# Shaping a minibinder for a lipocalin-like protein

A glutamine on one of the target's strands makes several hydrogen bonds with a single helix of the binder. Around it lie hydrophobic side chains, acidic patches and an exposed strand edge. The target is a lipocalin-like domain-containing protein from Chitinophaga, and the binder is a 73-residue minibinder.

Target sequence: MKITKLLAGALCLALFATACKKEDQGTLGPIAGQWKATYQVTTATFQGQIIRDTTNILVEGDYVAFRESDTVYVVDHGQAAEVNFYRINGRSIVISPNPSCTGAGSDDFRIDYIHAGEMSFSEPQIIVVHGVTTRATVATIFKK

Starting binder: MLRRVEDSEGYSRYNAKFFKIRYASQIERLLNDPDVTEIRTSQGTIRLVREDGKLYIVFTDKDGNVLMKEEIQ

Co-folded model of the target and the binder:
């Protein structure tokens, strides 16, 4: 309870306390364009402490391209992958091979922000470490 | 050589390219930290599997179907 409350409180206060008037929760910058996945920030609670770890995930030449037609694709080693679809609803984005953005292949993310040159999507993940189930939040930072 | 497993509407049951981005840091942990044994997702479990001297990332759904098996190297 206390650890979960602290983690949620710290993240919620950081996101909400300054955001309510300043950020306009109903407005995100445009997602369209080519974005490089640069690093991920994993935030977890382990033994009562908040741990934050950053992993460089940049692969030179790779990017994610979001189009204004609600389509998105990944360029991986110079080869475009199959086209997927996306739908934004508030601060949530779904990316899916299904044009209705439903079904088992769909990925859900929280949109932390979209700025002109940087955006962040986050999600909960579960990692088993030393035989212990650890809940984490992973944010992926994209840059143009 | 990813195998595509399709749902009842003929669409992939997982997003292979976003999978690599989505789980990039956790796959790195699986590779570099022997105490990290699996990553659990809403669609299944990611494990590192060694077979015949080769190392694979294997994604298995809740019913035991292998959705992805990709050799690392």
């Amino acid at each position: 309870m206390k650890i979960t409350k602290l983690l949620a409180g710290a993240l919620c206060l950081a996101l909400f306390a300054t955001a309510c008037k300043k950020e306009d929760q109903g407005t995100l910058g445009p997602i369209a364009g080519q974005w490089k996945a640069t690093y991920q920030v994993t935030t977890a609670t382990f033994q009562g402490q908040i741990i934050r770890d950053t992993t460089n995930i940049l692969v030179e030449g790779d990017y994610v391209a979001f189009r204004e037609s609600d389509t998105v694709y990944v360029v991986d080693h110079g080869q475009a992958a199959e086209v997927n679809f996306y739908r934004i609803n508030g601060r949530s984005i779904v990316i899916s091979p299904n044009p209705s953005c439903t079904g088992a292949g769909s990925d859900d993310f929280r949109i932390d922000y979209i700025h002109a040159g940087e955006m962040s999507f986050s999600e909960p993940q579960i990692i088993v470490v030393h035989g212990v189930t650890t809940r984490a939040t992973v944010a992926t930072i994209f840059k143009k | 050589m990813l195998r595509r497993v399709e749902d009842s509407e003929g669409y992939s049951r997982y997003n292979a390219k976003f999978f690599k981005i989505r789980y990039a840091s956790q796959i790195e942990r699986l590779l570099n930290d022997p105490d990290v044994t699996e990553i659990r997702t809403s669609q299944g479990t990611i494990r590192l599997v060694r077979e015949d001297g080769k190392l694979y990332i294997v994604f298995t759904d809740k019913d035991g179907n292998v959705l992805m098996k990709e050799e690392i190297q």

Nothing here is measured: the structures are modelled, and every effect on binding is a computational judgment of the predicted interface. Each trial mutates the parent sequence, the best design up to that point, and is compared with it.

## The second helix and nearby loops

What happens when R22Y, in the binder's second helix, comes with D35N in a loop? The pair is predicted to improve binding and enters the parent sequence. Y22 gives up arginine's salt bridges to target D107 and E123, but still packs on target F109 and hydrogen-bonds through its backbone to target Q40, the glutamine described above. Binder Y23 gains a hydrogen bond to E123, while N35 holds target H130 as aspartate did. An aromatic neighbor may suit F109, though neither mutation can be credited alone.

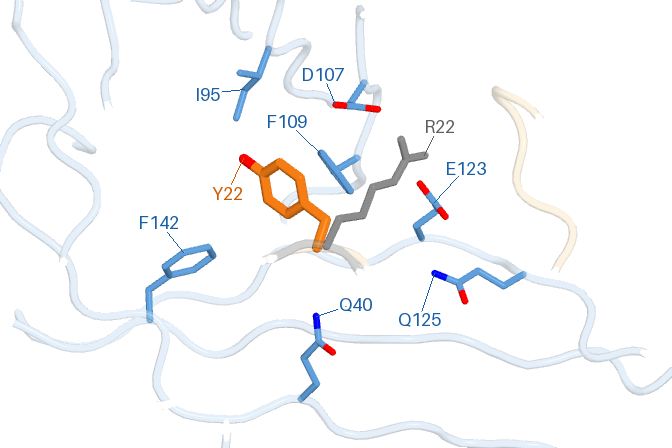
R22Y near target Q40, D107, F109 and E123, with the old side chain gray, the new one orange and target residues blue. Only one of the repeated predictions is pictured each time, with dashes for its possible hydrogen bonds; the text goes by what most predictions agree on, which may be fewer bonds.

How does S42P fare in the loop after the binder's first strand? It is computed to be favorable and is carried forward. Serine only grazes target E123, whereas proline rests against both E123 and P124. Its ring probably adds contact surface and may also stiffen the loop.

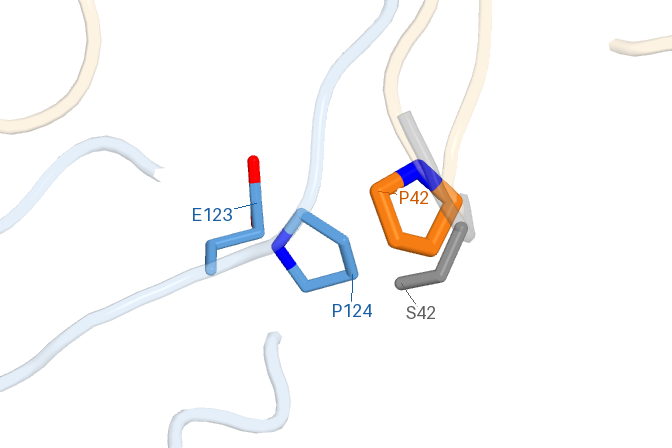
S42P beside target E123 and P124.

What about R29Y in the second helix, together with E38F in the first strand? This variant is a much poorer predicted binder and is dropped. Y29 hydrogen-bonds to target T42 and D53 but cannot reproduce arginine's salt bridge to D53. F38 keeps glutamate's contacts with target V128, while binder R40 stops packing on target I126. The lost charge pair may matter, but either mutation could be responsible.

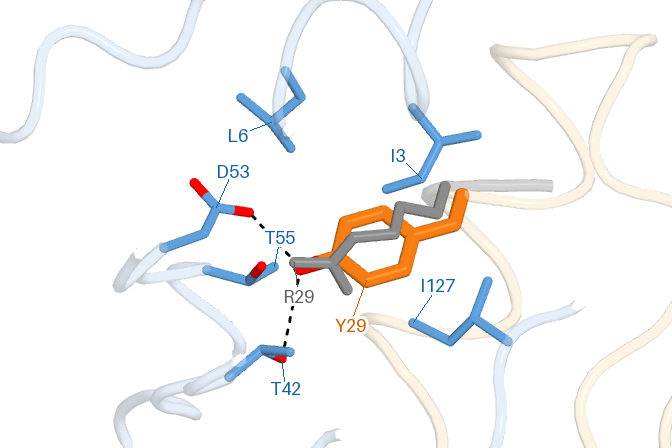
R29Y with target I3, T42, D53 and I127.

## The helix against the target's sheet

Does F18M, near the start of the second helix, change the picture? It is predicted to be neutral, so the parent sequence keeps phenylalanine. The ring touches target V72, Y73, V74, N84 and I95, while methionine reaches V64 and V74. This patch seems to accept a flexible hydrophobic side chain as well as an aromatic one.

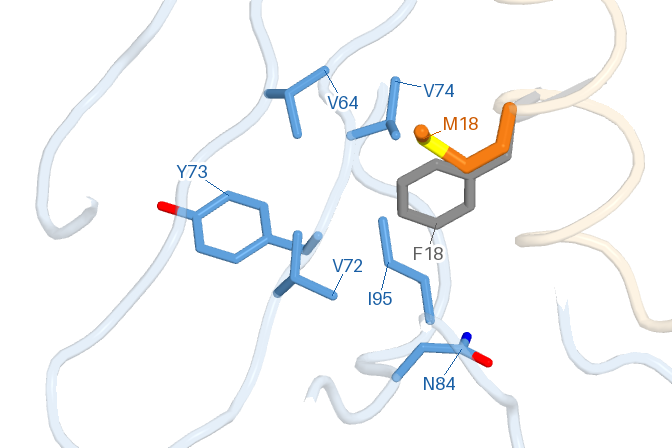
F18M among target V64, V72, Y73, V74, N84 and I95.

One turn along, what does I21R do? It is predicted to impair binding severely and is discarded. Arginine forms salt bridges with target D62 and D76, but isoleucine's packing on target V74 and its backbone hydrogen bond to target Q40 both disappear. The new charge pairs apparently cannot replace that close fit.

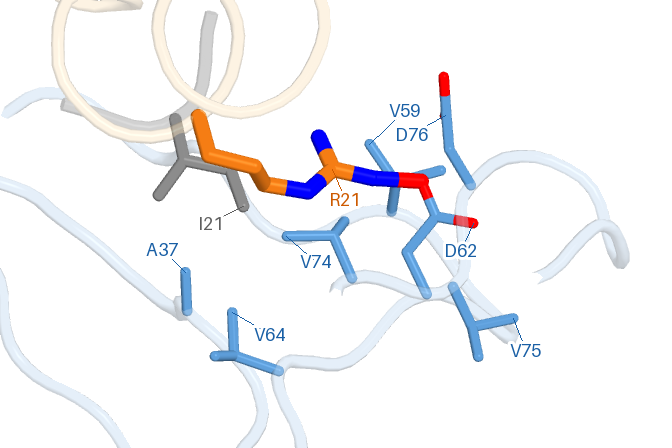
I21R near target D62, V74 and D76.

## The strand edge

How does the binder's first strand take T37I? The prediction is essentially unchanged, and threonine stays. Isoleucine preserves the backbone pairing with target V128, trading threonine's additional hydrogen bond for packing on target V128, V129 and H130. Binder N35 loses its backbone bond to H130, so gains and losses may cancel.

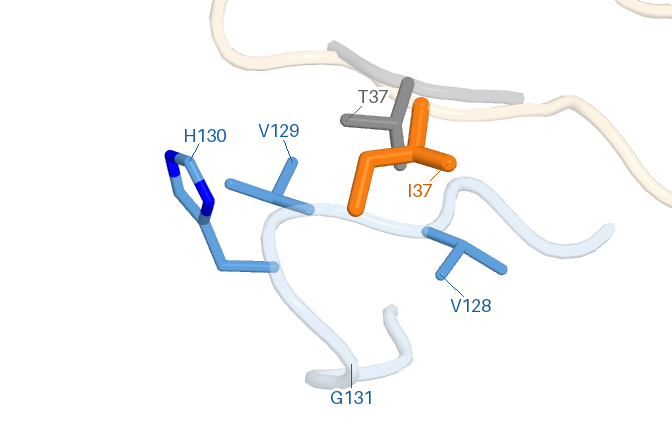
T37I alongside target V128, V129 and H130.

## Polar residues along the second helix

What follows from K17L, at the helix's near end? The mutation is predicted to be deleterious and is not kept. Leucine still packs on target V74 and D76, but lacks lysine's contact with target A81 and its hydrogen bond to the backbone of target Q79. A long chain with a polar tip seems better suited to this partly acidic surface.

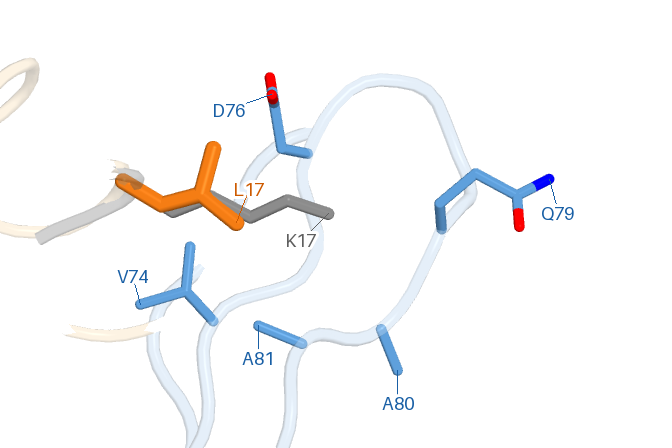
K17L with target V74, D76, Q79 and A81.

In mid-helix, what is the effect of S25H? It is computed to be strongly unfavorable, so serine remains. Histidine gains hydrogen bonds to target D53 and T55 and keeps the backbone bond to target Q40, but loses serine's side-chain bond to that glutamine. A small hydroxyl probably fits here in a way that a ring cannot.

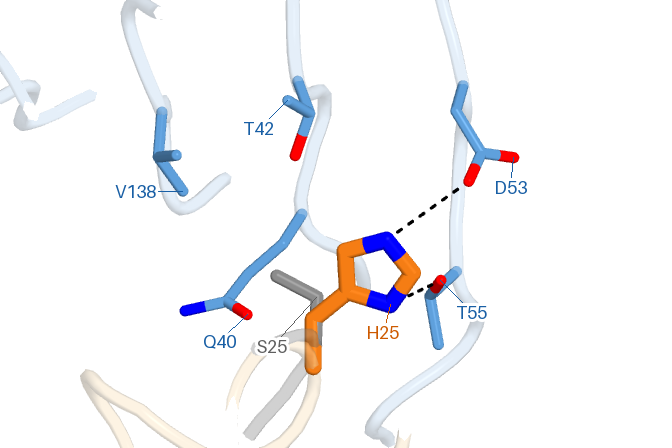
S25H near target Q40, D53 and T55.

Next door, how does Q26Y turn out? Predicted binding falls sharply, and the mutation is rejected. Glutamine hydrogen-bonds to target Q125 and packs on target I127. The tyrosine variant yields no reliable pose, so crowding by the ring is only a guess.

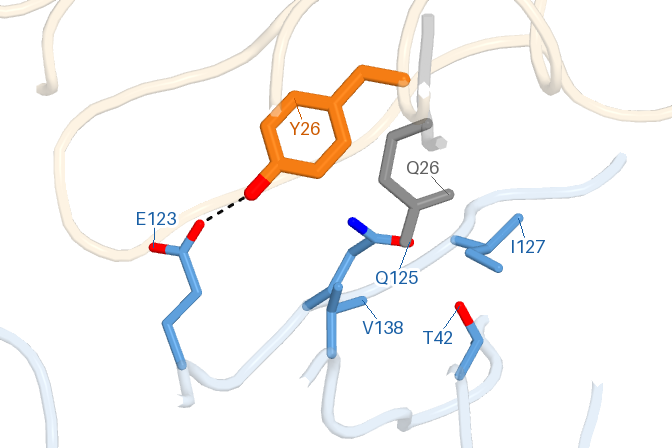
Q26Y with target Q125, I127 and V138.

And Q26E at the same position? This too is a far poorer predicted binder, leaving glutamine in place. Glutamate keeps a hydrogen bond to target Q125 but no longer packs on target I127, and binder R29 loses its bond to target T42. Since the shape hardly changes, the negative charge is the likely difficulty.

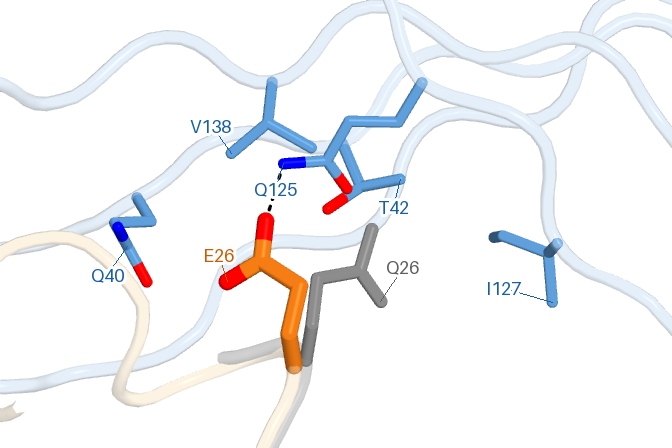
Q26E among target Q40, T42, Q125 and I127.

## The first helix

What comes of Y14S in the binder's first helix? It is predicted to be beneficial and joins the parent sequence. Tyrosine packs on target G105 and D107 and hydrogen-bonds to D107, whereas serine merely brushes target E82 and P97. However, binder N15 now packs on P97 and hydrogen-bonds to target N84 and the backbone of G105. Removing the ring may let this neighbor settle against the target.

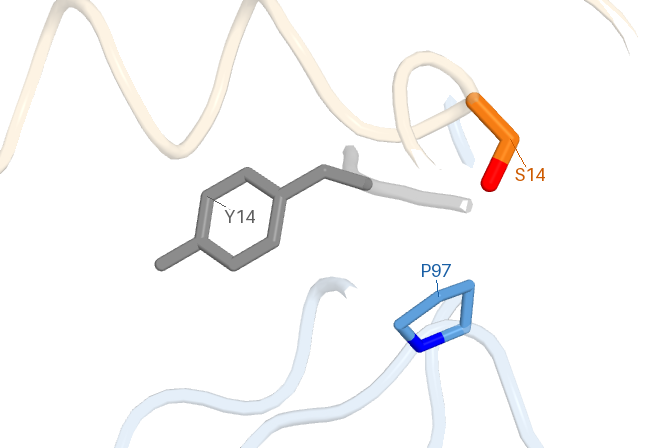
Y14S near target P97, with the old binder laid onto the new pose.

## Contacts on the helix and strand

How do K17R in the second helix and R40T in the first strand behave together? They are predicted to impair binding greatly, and neither is retained. In the current parent sequence, K17 forms a salt bridge with target D76 and a backbone hydrogen bond to target E82. Arginine loses both, bonding instead to the backbone of target Q79 and A80. Binder T40 keeps the backbone pairing with target I126 but loses the packing on I126 and V128. Either set of losses could contribute.

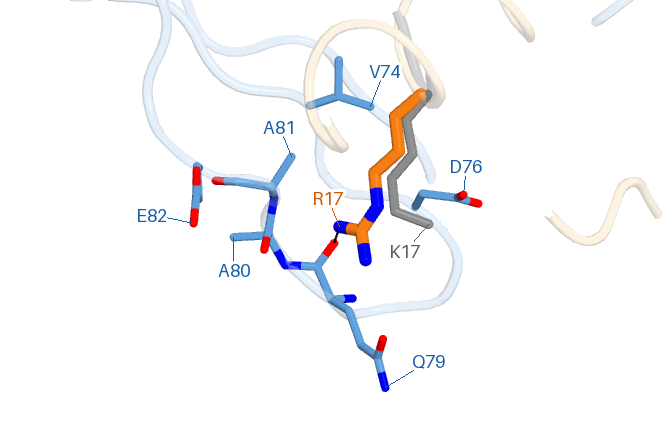
K17R with target D76, Q79, A80 and E82.

What does K17L do now that the binder carries S14? It is again computed to be unfavorable and is set aside. Leucine touches target V74 and D76, but the salt bridge and the contacts with target A81 and E82 are gone. Binder N15 also loses its bond to target N84, suggesting that lysine helps position this whole stretch.

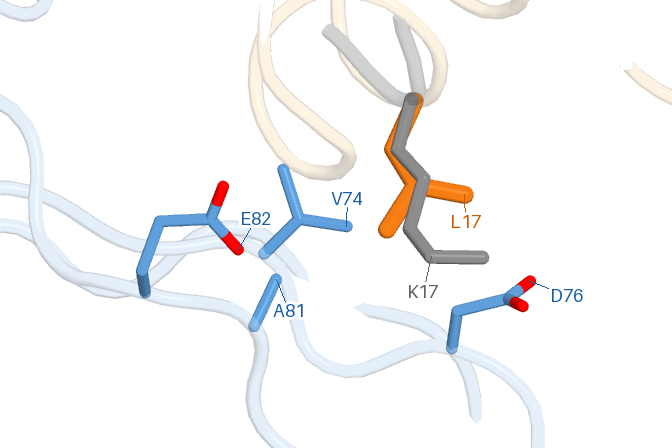
K17L beside target V74, D76, A81 and E82.

How does R40V fare by itself? It makes a poorer predicted binder, so arginine stays. Valine keeps both the backbone pairing and the packing with target I126, but like threonine it misses target V128. Arginine's long hydrocarbon stem probably covers this strand better.

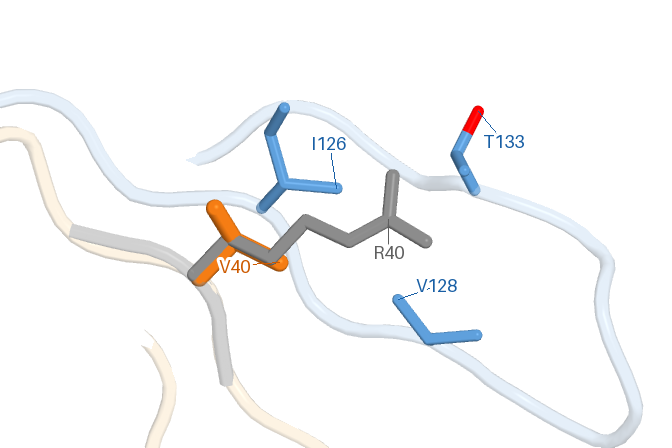
R40V with target I126, V128 and T133.

What happens with Y23L and R29F, both in the second helix? The pair is predicted to be highly deleterious and is dropped. Binder Y23 hydrogen-bonds to target E123, while R29 bonds to target T42 and pairs with D53. Neither replacement can make those polar side-chain interactions, but the variant has no dependable pose, and the two effects cannot be separated.

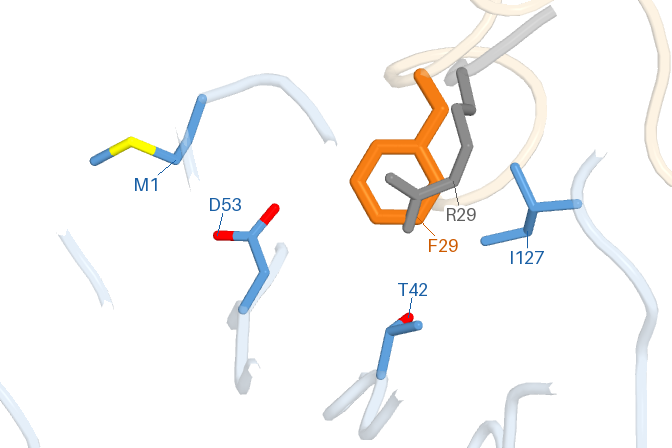
R29F near target T42, D53 and I127.

What about A24S in the second helix, combined with I39N in the first strand? Predicted binding is far weaker, and the parent sequence stands. Binder A24 packs on target I57, and I39 on target Q125 and I127. Both mutations put polar groups against hydrophobic side chains, a plausible cost, though no trustworthy pose emerges to show which matters.

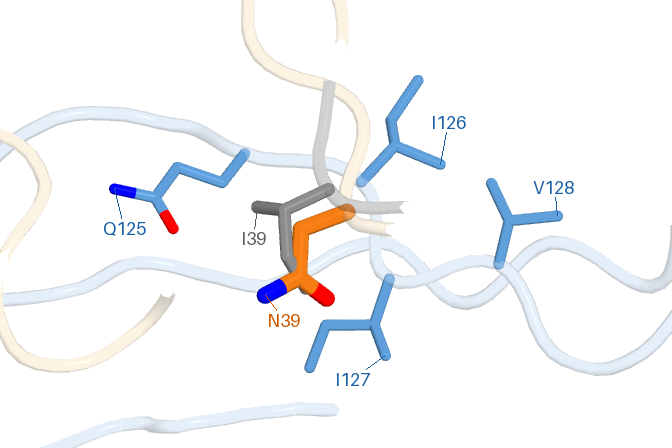
I39N near target Q125 and I127, with the variant laid onto the earlier design's pose.

## The whole interface

The best design carries Y14S, R22Y, D35N and S42P. It is a far better predicted binder than the starting sequence, and its interface is modelled with confidence.

Final binder: MLRRVEDSEGYSRSNAKFFKIYYASQIERLLNDPNVTEIRTPQGTIRLVREDGKLYIVFTDKDGNVLMKEEIQ

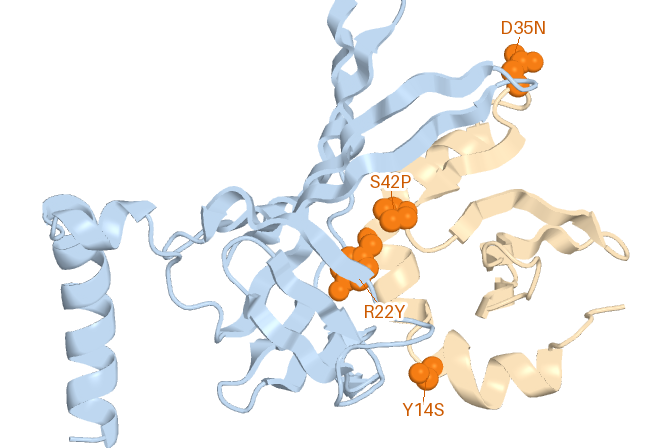
The final complex, with the target pale blue, the binder pale orange and the side chains that differ from the start as orange spheres.

The predictions favor a helix anchored on target Q40 by binder positions 21, 22 and 25, beside a strand paired with target I126 and V128. Along the helix, they favor lysine at 17 near target D76, hydrophobic side chains at 18 and 21 over target V74, serine at 25 and neutral glutamine at 26. On the flanks, they favor serine over tyrosine at 14, a long arginine at 40 and proline at 42, while 37 accepts threonine or isoleucine.

Support for Y22, Y23, A24, R29, N35, E38 and I39 in the binder is less direct, because these positions change only in pairs. The predictions argue against arginine at 21, a ring at 25 or 26, glutamate at 26, leucine at 17 and short side chains at 40, even where the replacement makes new contacts of its own.